The binder, an antibody Fv, covers a patch of its target where a glycine- and alanine-rich turn lies beside a helix, a cluster of charged residues and a loop bearing a glutamate. The target is the bacterial motility quorum-sensing regulator, a GCU-specific mRNA interferase toxin. Every structure and binding effect described here is a computational prediction, not a measurement.

Target: MEKNTPHCKLADVQGLARVGKIRITKSAVIGAAALGFGPAAIVETLMSLDRRDFRKSMTTYADHRVWQDVYCAATEAGMVYLKLTVVDDVLVVSFKEL

Starting design: VH: QVQLQESGPGLVKPSETLSLTCTVSGFLIGFASWHWVRQAPGKGLEWLGVIREVGKTKYNTPFTSRLTISVDTSKNQFSLKLSSVTAADTAVYYCARYSPGLQRHWGQGTLVTVSS VL: EIVLTQSPDFQSVTPKEKVTITCRASQSVGDGLHWYQQKPDQSPKLLIKHGDRLLSGIPSRFSGSGSGTDFTLTINSLEAEDAATYYCQQFMGGPSTFGQGTKLEIK

Predicted starting complex, target first:
């Protein structure tokens, strides 16, 4: 399922990340490394997001009650697809070239 | 409070290698993207290249054969080597930290003169 | 290589006037266009990122607009301290480039 509004408010996501309540999946780390970025660049990209960078929210295959928010952001390595959700902490699910 | 400082010889002879070091304080160098930019006297800014967090480099097209950017994590420094210099390489050289959409931190710049 | 062409190269301006500087890219850069201010003997200072996103601590008289190939920096009521050279920069996956610069002087 998809929707055109964020499931989590970006300000709340950024607030959690600011206090270190953020986790990054292996898939996101690998995708960032392909662009020459490490975990710090993932966090910095998330903190720099603007509401206009939002694209869609979508459910997972495994659980249609779990929503993930998709952002596309310009970076020095090009356009980046960033997918996140909140499970107590922010979870960066994907970070890759668009 | 991230601070960057360029250092190296201010005078380099033609055909030799220009070598500069940027010393970083207030931030661990292994966690960002590090850039070199230069500005010839009275001219505009020219981007030279970047070394990213995982060691991946990208160089501006005219410099791909002459430019090397590297990192020394033990000294918290990154460096520039530009080979086969001419008078056209006389410039103020800046090191800079870029982040995806956040603040940019620049060194104060160092003038390098290429002259016989 | 993406060429950025600024206009004008030079402008002499009176305080309180509105100033507009343009930057045209040779091909689309999306919103990957950034504006810098450089005063004599100083390193460049980032004013606006991604075409129109004003950095914290930059006076609100500065604004940016545009996307794709055509971008504008506006100073809505010029102050004497705004005398400087302004550069646009693109950074979208390939090698970065700067515009040639626009020098503003106070009459």
């Amino acid at each position: 399922m998809e929707k055109n509004t964020p499931h989590c408010k970006l300000a709340d996501v950024q607030g959690l990340a600011r206090v270190g309540k953020i986790r990054i999946t292996k898939s996101a780390v690998i995708g960032a490394a392909a662009l020459g970025f490490g975990p710090a660049a993932i966090v910095e990209t998330l903190m720099s997001l603007d509401r206009r960078d939002f694209r869609k929210s979508m459910t997972t295959y495994a659980d249609h009650r779990v929503w993930q928010d998709v952002y596309c952001a310009a970076t020095e390595a090009g356009m980046v697809y960033l997918k996140l959700t909140v499970v107590d902490d922010v979870l960066v699910v994907s970070f890759k070239e668009l | 409070q991230v601070q960057l400082q360029e250092s190296g010889p201010g005078l380099v002879k033609p055909s030799e290698t220009l070598s500069l070091t940027c010393t970083v304080s207030g931030f661990l160098i292994g966690f960002a993207s590090w850039h070199w930019v230069r500005q010839a006297p009275g001219k505009g800014l020219e981007w030279l290249g970047v070394i990213r967090e995982v060691g991946k480099t990208k160089y501006n097209t005219p410099f791909t054969s002459r430019l090397t950017i590297s990192v020394d994590t033990s000294k918290n420094q990154f460096s520039l080597k530009l080979s086969s210099v001419t008078a056209a390489d006389t410039a103020v050289y800046y090191c800079a930290r870029y982040s995806p959409g956040l603040q940019r931190h620049w060194g104060q710049g160092t003038l390098v003169t290429v002259s016989s | 290589e993406i060429v950025l062409t600024q206009s004008p190269d030079f402008q002499s301006v009176t305080p309180k006037e509105k100033v507009t500087i343009t930057c045209r890219a040779s091909q689309s850069v999306g919103d990957g266009l950034h504006w810098y201010q450089q005063k004599p003997d100083q390193s460049p200072k980032l004013l606006i990122k991604h075409g129109d996103r004003l950095l914290s601590g930059i006076p609100s008289r500065f604004s940016g607009s545009g996307s794709g190939t055509d971008f504008t920096l506006t100073i809505n009521s010029l102050e004497a301290e705004d005398a400087a050279t302004y550069y646009c920069q693109q950074f979208m996956g390939g090698p970065s480039t700067f515009g040639q610069g626009t020098k503003l002087e106070i009459k």

Numbering runs sequentially along each chain, without an antibody scheme. At the start, heavy-chain Ser33, His35 and Arg52 surround target Glu76, CDR-H2 lies along the turn at target Gly36, and heavy-chain Arg97 pairs with target Glu44. The light chain faces target Asp50, Arg52 and Asp53.

Round 1 sets heavy-chain Arg52Tyr + Glu53Arg against the starting design: predicted binding is far weaker. Heavy-chain Arg52 forms a salt bridge with target Glu76, and its neighbor Glu53 hydrogen-bonds to the backbone of target Gly36 and Gly38. The variant cannot be placed reliably, so what replaces those contacts is unknown. The starting design remains the running best.

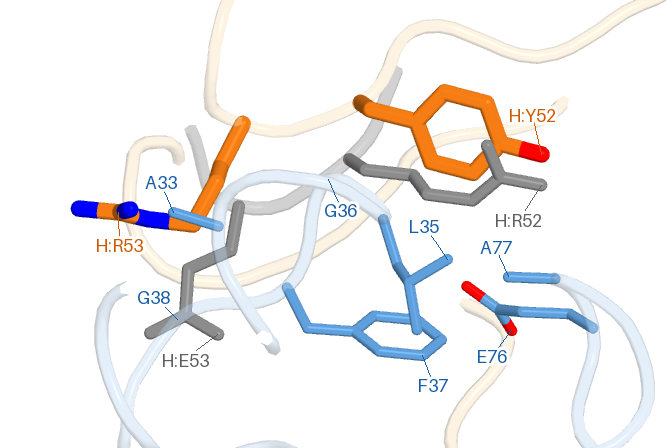
Heavy-chain Arg52Tyr + Glu53Arg near target Gly36, Phe37 and Glu76, with old side chains gray, new ones orange and target residues blue. Each close-up shows one of several predicted models, with close polar atoms joined by dashes; the description keeps to bonds found in a majority of the models.

With light-chain Asp52Met + Gly93Tyr applied in round 2, binding is predicted to be greatly reduced. Methionine cannot keep the aspartate's salt bridge to target Arg52, and tyrosine may crowd the target loop at Thr75 to Gly78, which the glycine only grazes. Without a dependable structure, both explanations are inferences.

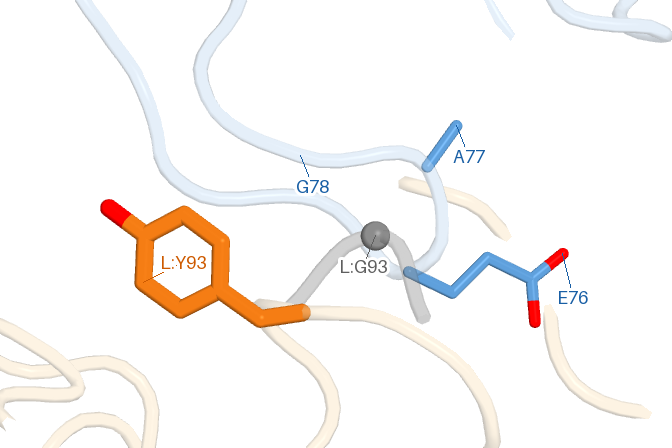
Light-chain Gly93Tyr, laid onto the earlier design's pose, beside target Glu76, Ala77 and Gly78.

In round 3, the heavy-chain Arg52Gly + light-chain Gly93Ser variant loses predicted affinity. Glycine gives up the arginine's bonds to target Glu76 and its packing against Gly36, Phe37 and Ala77, while the serine finds no lasting partner. Heavy-chain Glu53 trades its backbone bond with target Gly36 for bonds to Ala40 and Ala41. The emptied space probably needs a large side chain.

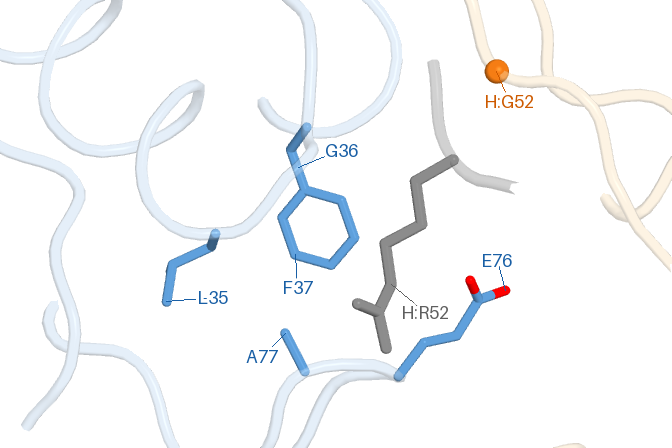
Heavy-chain Arg52Gly with target Gly36, Phe37, Glu76 and Ala77.

Round 4 brings heavy-chain Glu53Thr + Pro100Tyr + light-chain Phe91Leu, and this variant is expected to bind much worse. The original residues meet the target at the Gly36 turn, Glu44 and Glu76 respectively. Three parts of the interface change at once, and no clear binding arrangement emerges to show which matters.

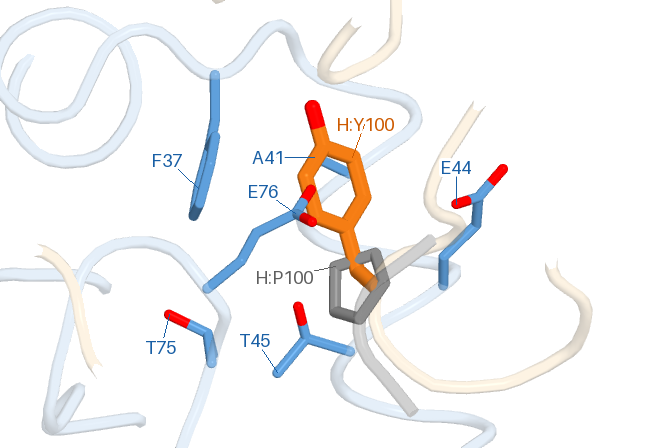
Heavy-chain Pro100Tyr with target Ala41, Glu44 and Thr45.

Applied to the running best in round 5, light-chain Asp52Gln + Phe91His strongly disfavors modelled binding. Glutamine removes the charge that pairs with target Arg52, and histidine replaces the ring against target Glu76 with a smaller, more polar one. Either could be costly, but the variant's placement is uncertain.

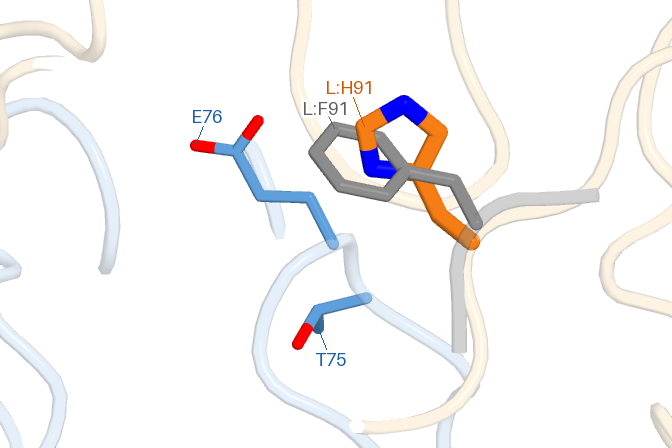
Light-chain Phe91His, laid onto the earlier design's pose, beside target Thr75 and Glu76.

Taken as a pair, heavy-chain Pro100Asn + light-chain Arg53His in round 6 is predicted to disfavor binding sharply. The proline rests against target Glu44, and the arginine touches target Asp50 and pairs with Asp53. Losing proline's rigidity may loosen CDR-H3, and histidine is mostly uncharged, though the new contacts cannot be resolved.

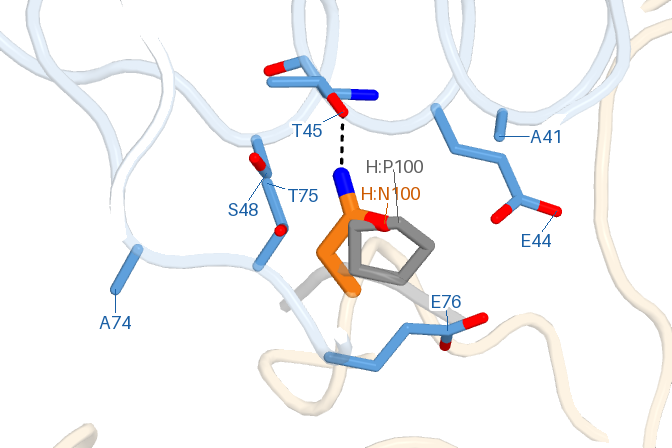
Heavy-chain Pro100Asn with target Ala41, Glu44, Thr45 and Ser48.

Round 7, heavy-chain Phe31Trp + Val54Gly + Leu102Pro vs. the running best: far weaker in the prediction. The valine lies against target Gly36, whereas the phenylalanine and leucine only brush target Ala40 and Glu44. Glycine offers no side chain to pack, and proline could distort CDR-H3, but there is no trustworthy complex to check this against.

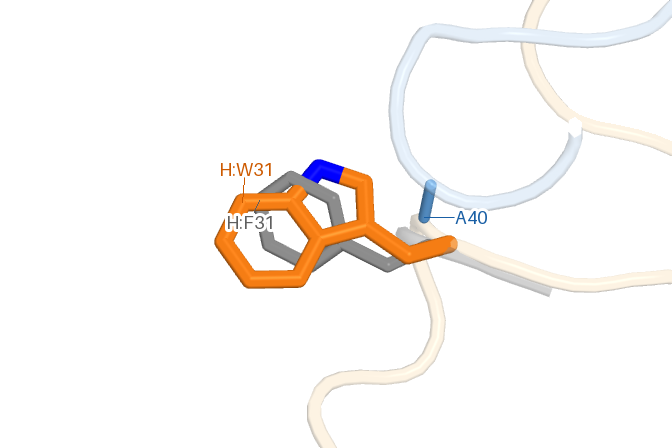
Heavy-chain Phe31Trp, laid onto the earlier design's pose, beside target Ala40.

With heavy-chain Phe31Tyr + Arg97Tyr applied in round 8, computed binding is reduced. Tyrosine at 31 skims target Ala40 just as phenylalanine does, but tyrosine at 97 makes no stable contact. The lost salt bridge to target Glu44 is the likelier cause, despite new packing between heavy-chain Pro100 and target Ala41.

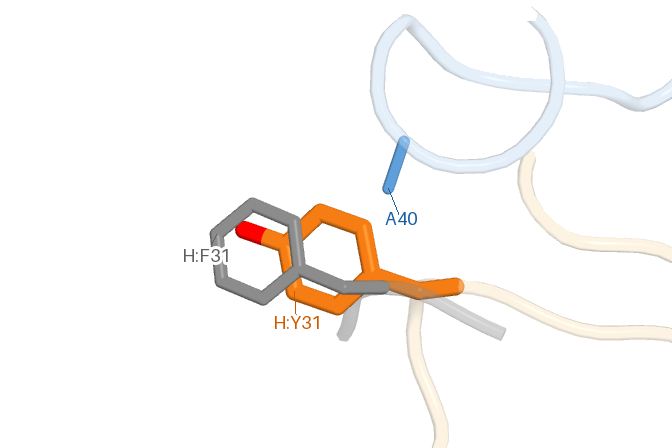
Heavy-chain Phe31Tyr with target Ala40.

The heavy-chain Ser99Tyr + Leu102Val + light-chain Gly93Arg variant of round 9 loses a great deal of predicted affinity. The original residues touch the target only lightly, the first two at Glu44 and the glycine along the Glu76 loop. Tyrosine and arginine may lack room, but the modelled complex is too uncertain to tell.

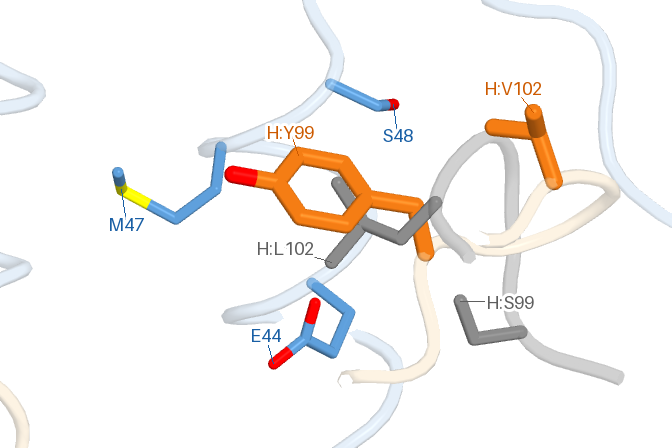
Heavy-chain Ser99Tyr + Leu102Val with target Glu44, Met47 and Ser48.

Round 10 brings heavy-chain Tyr98Thr + light-chain Asp31Arg, and this variant is expected to bind better. The aspartate sits near another negative charge, target Asp53. Arginine turns that repulsion into a salt bridge and lies against target Arg52, despite their shared charge. Light-chain Arg53 switches its own bridge from target Asp53 to Asp50, and the threonine packs against target Glu76, which the tyrosine only grazes. Better charge matching is a plausible cause, though neither mutation is isolated. Both enter the running best.

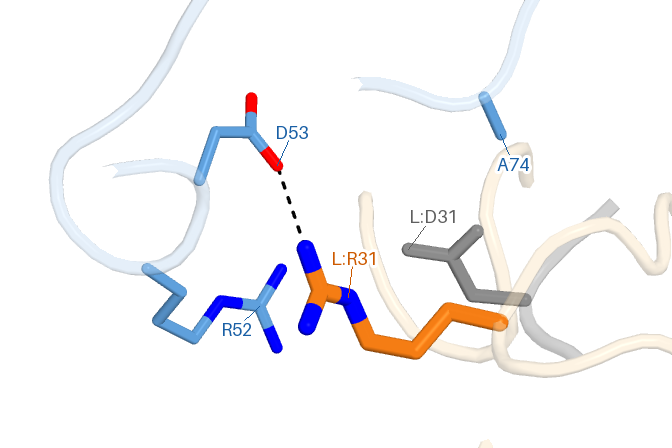
Light-chain Asp31Arg with target Arg52, Asp53 and Ala74.

Applied to the running best in round 11, heavy-chain Arg52Phe + Val54Leu + Gly101Tyr favors predicted binding. Phenylalanine gives up the arginine's salt bridge and hydrogen bonds but covers target Gly36, Phe37, Glu76 and Ala77. Leucine extends valine's contact with target Gly36 to Ala33, Phe37 and Gly38, and adds a backbone hydrogen bond to Gly36. Tyrosine reaches target Glu44, Met47 and Ser48, where glycine offers almost nothing. Broader nonpolar packing seems to outweigh the lost contacts, and all three mutations are carried forward.

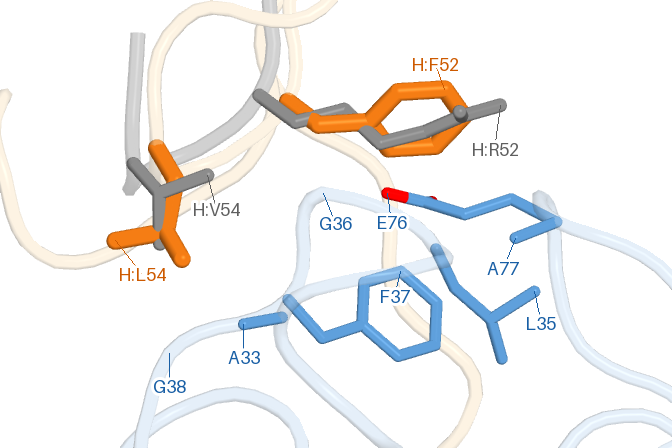
Heavy-chain Arg52Phe + Val54Leu with target Ala33, Gly36, Phe37, Gly38 and Glu76.

Taken together, heavy-chain Thr98Tyr + light-chain Gly32Asn in round 12 appears to favor binding in the prediction. The restored tyrosine now packs against target Glu76, which the threonine by this stage scarcely reaches. Asparagine, replacing a glycine with no regular partner, rests on target Ala74 and hydrogen-bonds to the Thr75 backbone. Light-chain Phe91 also gains a backbone bond to target Gly78. Both mutations are kept. Since heavy-chain position 98 changes in opposite directions in rounds 10 and 12, the light-chain mutations may matter more, though no variant proves it.

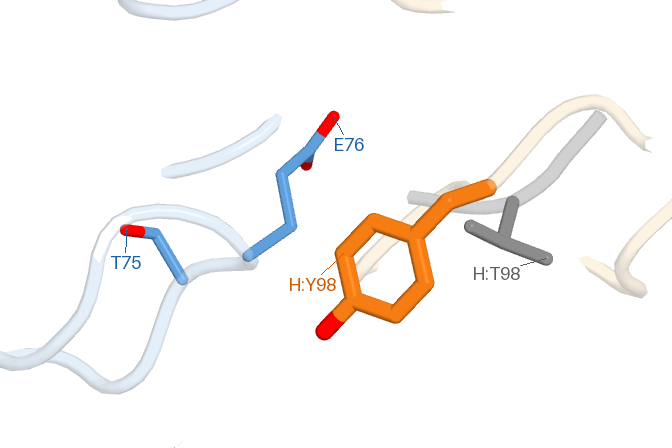
Heavy-chain Thr98Tyr with target Thr75 and Glu76.

Round 13, heavy-chain Pro100Asp + light-chain Asp52Arg vs. the running best: predicted to be weaker. Proline's packing against target Glu44 and Ser48 gives way to a backbone hydrogen bond, with an acid now placed near Glu44. The new arginine faces target Arg52 with a like charge instead of a salt bridge. Repulsion may contribute at both sites.

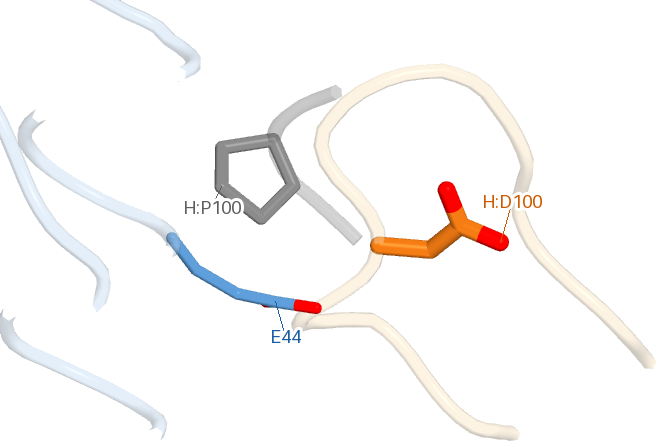
Heavy-chain Pro100Asp beside target Glu44, with the old binder laid onto the new pose.

With heavy-chain Arg97Gln + light-chain Asn32Ser applied in round 14, modelled binding is reduced. Glutamine loses the salt bridge to target Glu44, echoing round 8. Serine, apparently too short, misses the target Thr75 backbone and hardly reaches Ala74. The bonds from heavy-chain Ser99 to target Glu44 and from light-chain Phe91 to target Gly78 also disappear.

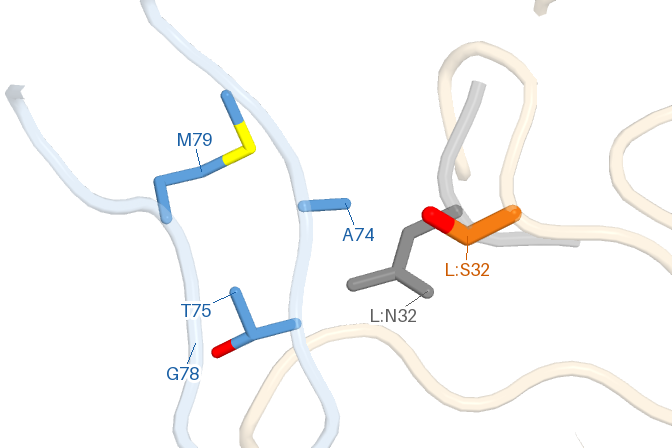
Light-chain Asn32Ser with target Ala74, Thr75, Gly78 and Met79.

In round 15, the heavy-chain Phe31Trp + Phe52Tyr + Tyr101Arg variant loses computed affinity. All three positions keep their packing, while the new tyrosine bonds to the target Glu76 backbone and the arginine pairs with target Glu44. Only the contact of heavy-chain Pro100 with target Ser48 is lost, so the contacts do not readily explain the result.

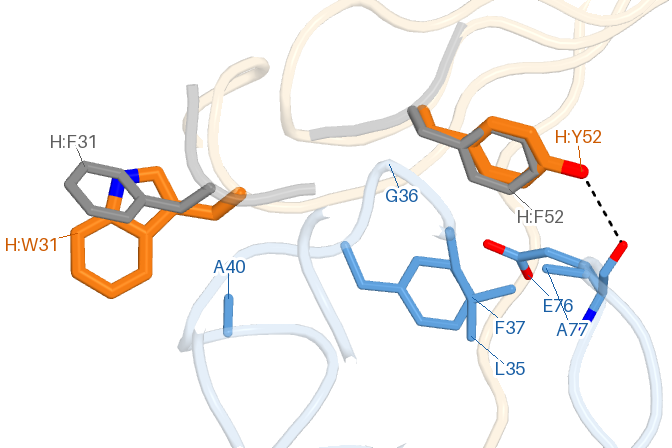
Heavy-chain Phe31Trp + Phe52Tyr with target Gly36, Phe37, Ala40 and Glu76.

Round 16 brings heavy-chain Leu54His + light-chain His50Gln, and this variant is expected to bind much worse. Histidine bonds to the target Phe37 backbone but loses leucine's backbone bond to Gly36 and its contact with Gly38. Heavy-chain Phe31 and Glu53 both let go of target Ala40. Light-chain position 50 is marginal before and after, so a disturbed fit around CDR-H2 is the likelier cause.

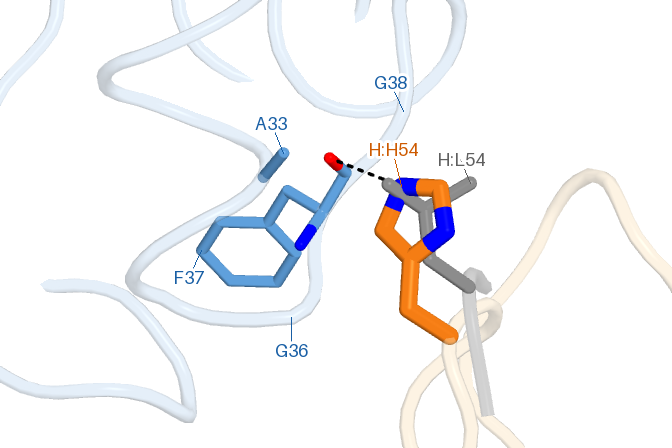
Heavy-chain Leu54His with target Ala33, Gly36, Phe37 and Gly38.

The best design overall comes from round 12 and is predicted to bind far better than the start. It carries heavy-chain Arg52Phe + Val54Leu + Gly101Tyr and light-chain Asp31Arg + Gly32Asn.

Final design: VH: QVQLQESGPGLVKPSETLSLTCTVSGFLIGFASWHWVRQAPGKGLEWLGVIFELGKTKYNTPFTSRLTISVDTSKNQFSLKLSSVTAADTAVYYCARYSPYLQRHWGQGTLVTVSS VL: EIVLTQSPDFQSVTPKEKVTITCRASQSVGRNLHWYQQKPDQSPKLLIKHGDRLLSGIPSRFSGSGSGTDFTLTINSLEAEDAATYYCQQFMGGPSTFGQGTKLEIK

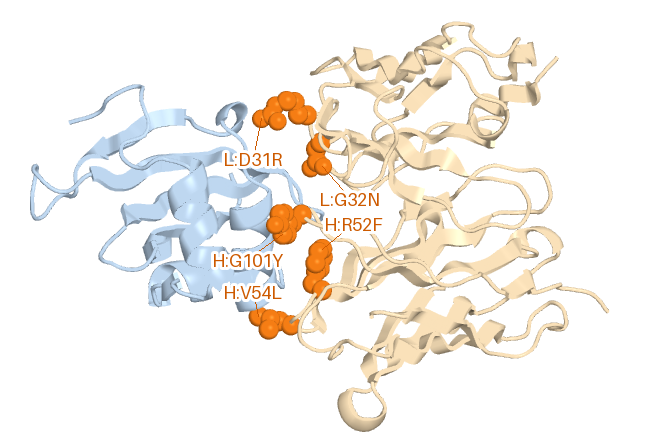
The whole final complex, with the target pale blue, the binder pale orange and side chains that differ from the start as orange spheres.

Because mutations always come in groups here, preferences at single positions are inferences. The predictions favor large nonpolar side chains over the target's Gly36 turn, supplied by heavy-chain Phe52 and Leu54, with Glu53 between them bonding to the target backbone. Along the helix, they favor heavy-chain Arg97 paired with target Glu44, a rigid Pro100, and an aromatic Tyr101 against target Met47 and Ser48. The target's Glu76 loop suits a mix of rings (heavy-chain His35 and Tyr98, light-chain Phe91) and small hydrogen-bonding residues (heavy-chain Ser33, light-chain Asn32). Its charged cluster suits opposite charges, with light-chain Arg31, Asp52 and Arg53 facing target Asp53, Arg52 and Asp50 respectively.

The predictions argue against breaking the salt bridges to target Glu44 and Arg52, placing glycine at heavy-chain 52 or 54 or histidine at 54, and enlarging heavy-chain Phe31 or light-chain Gly93. Every variant replacing heavy-chain Glu53, heavy-chain Pro100 or light-chain Phe91 also fares worse. Where a ring already packs well, swapping it to gain a polar contact does not assure better predicted binding.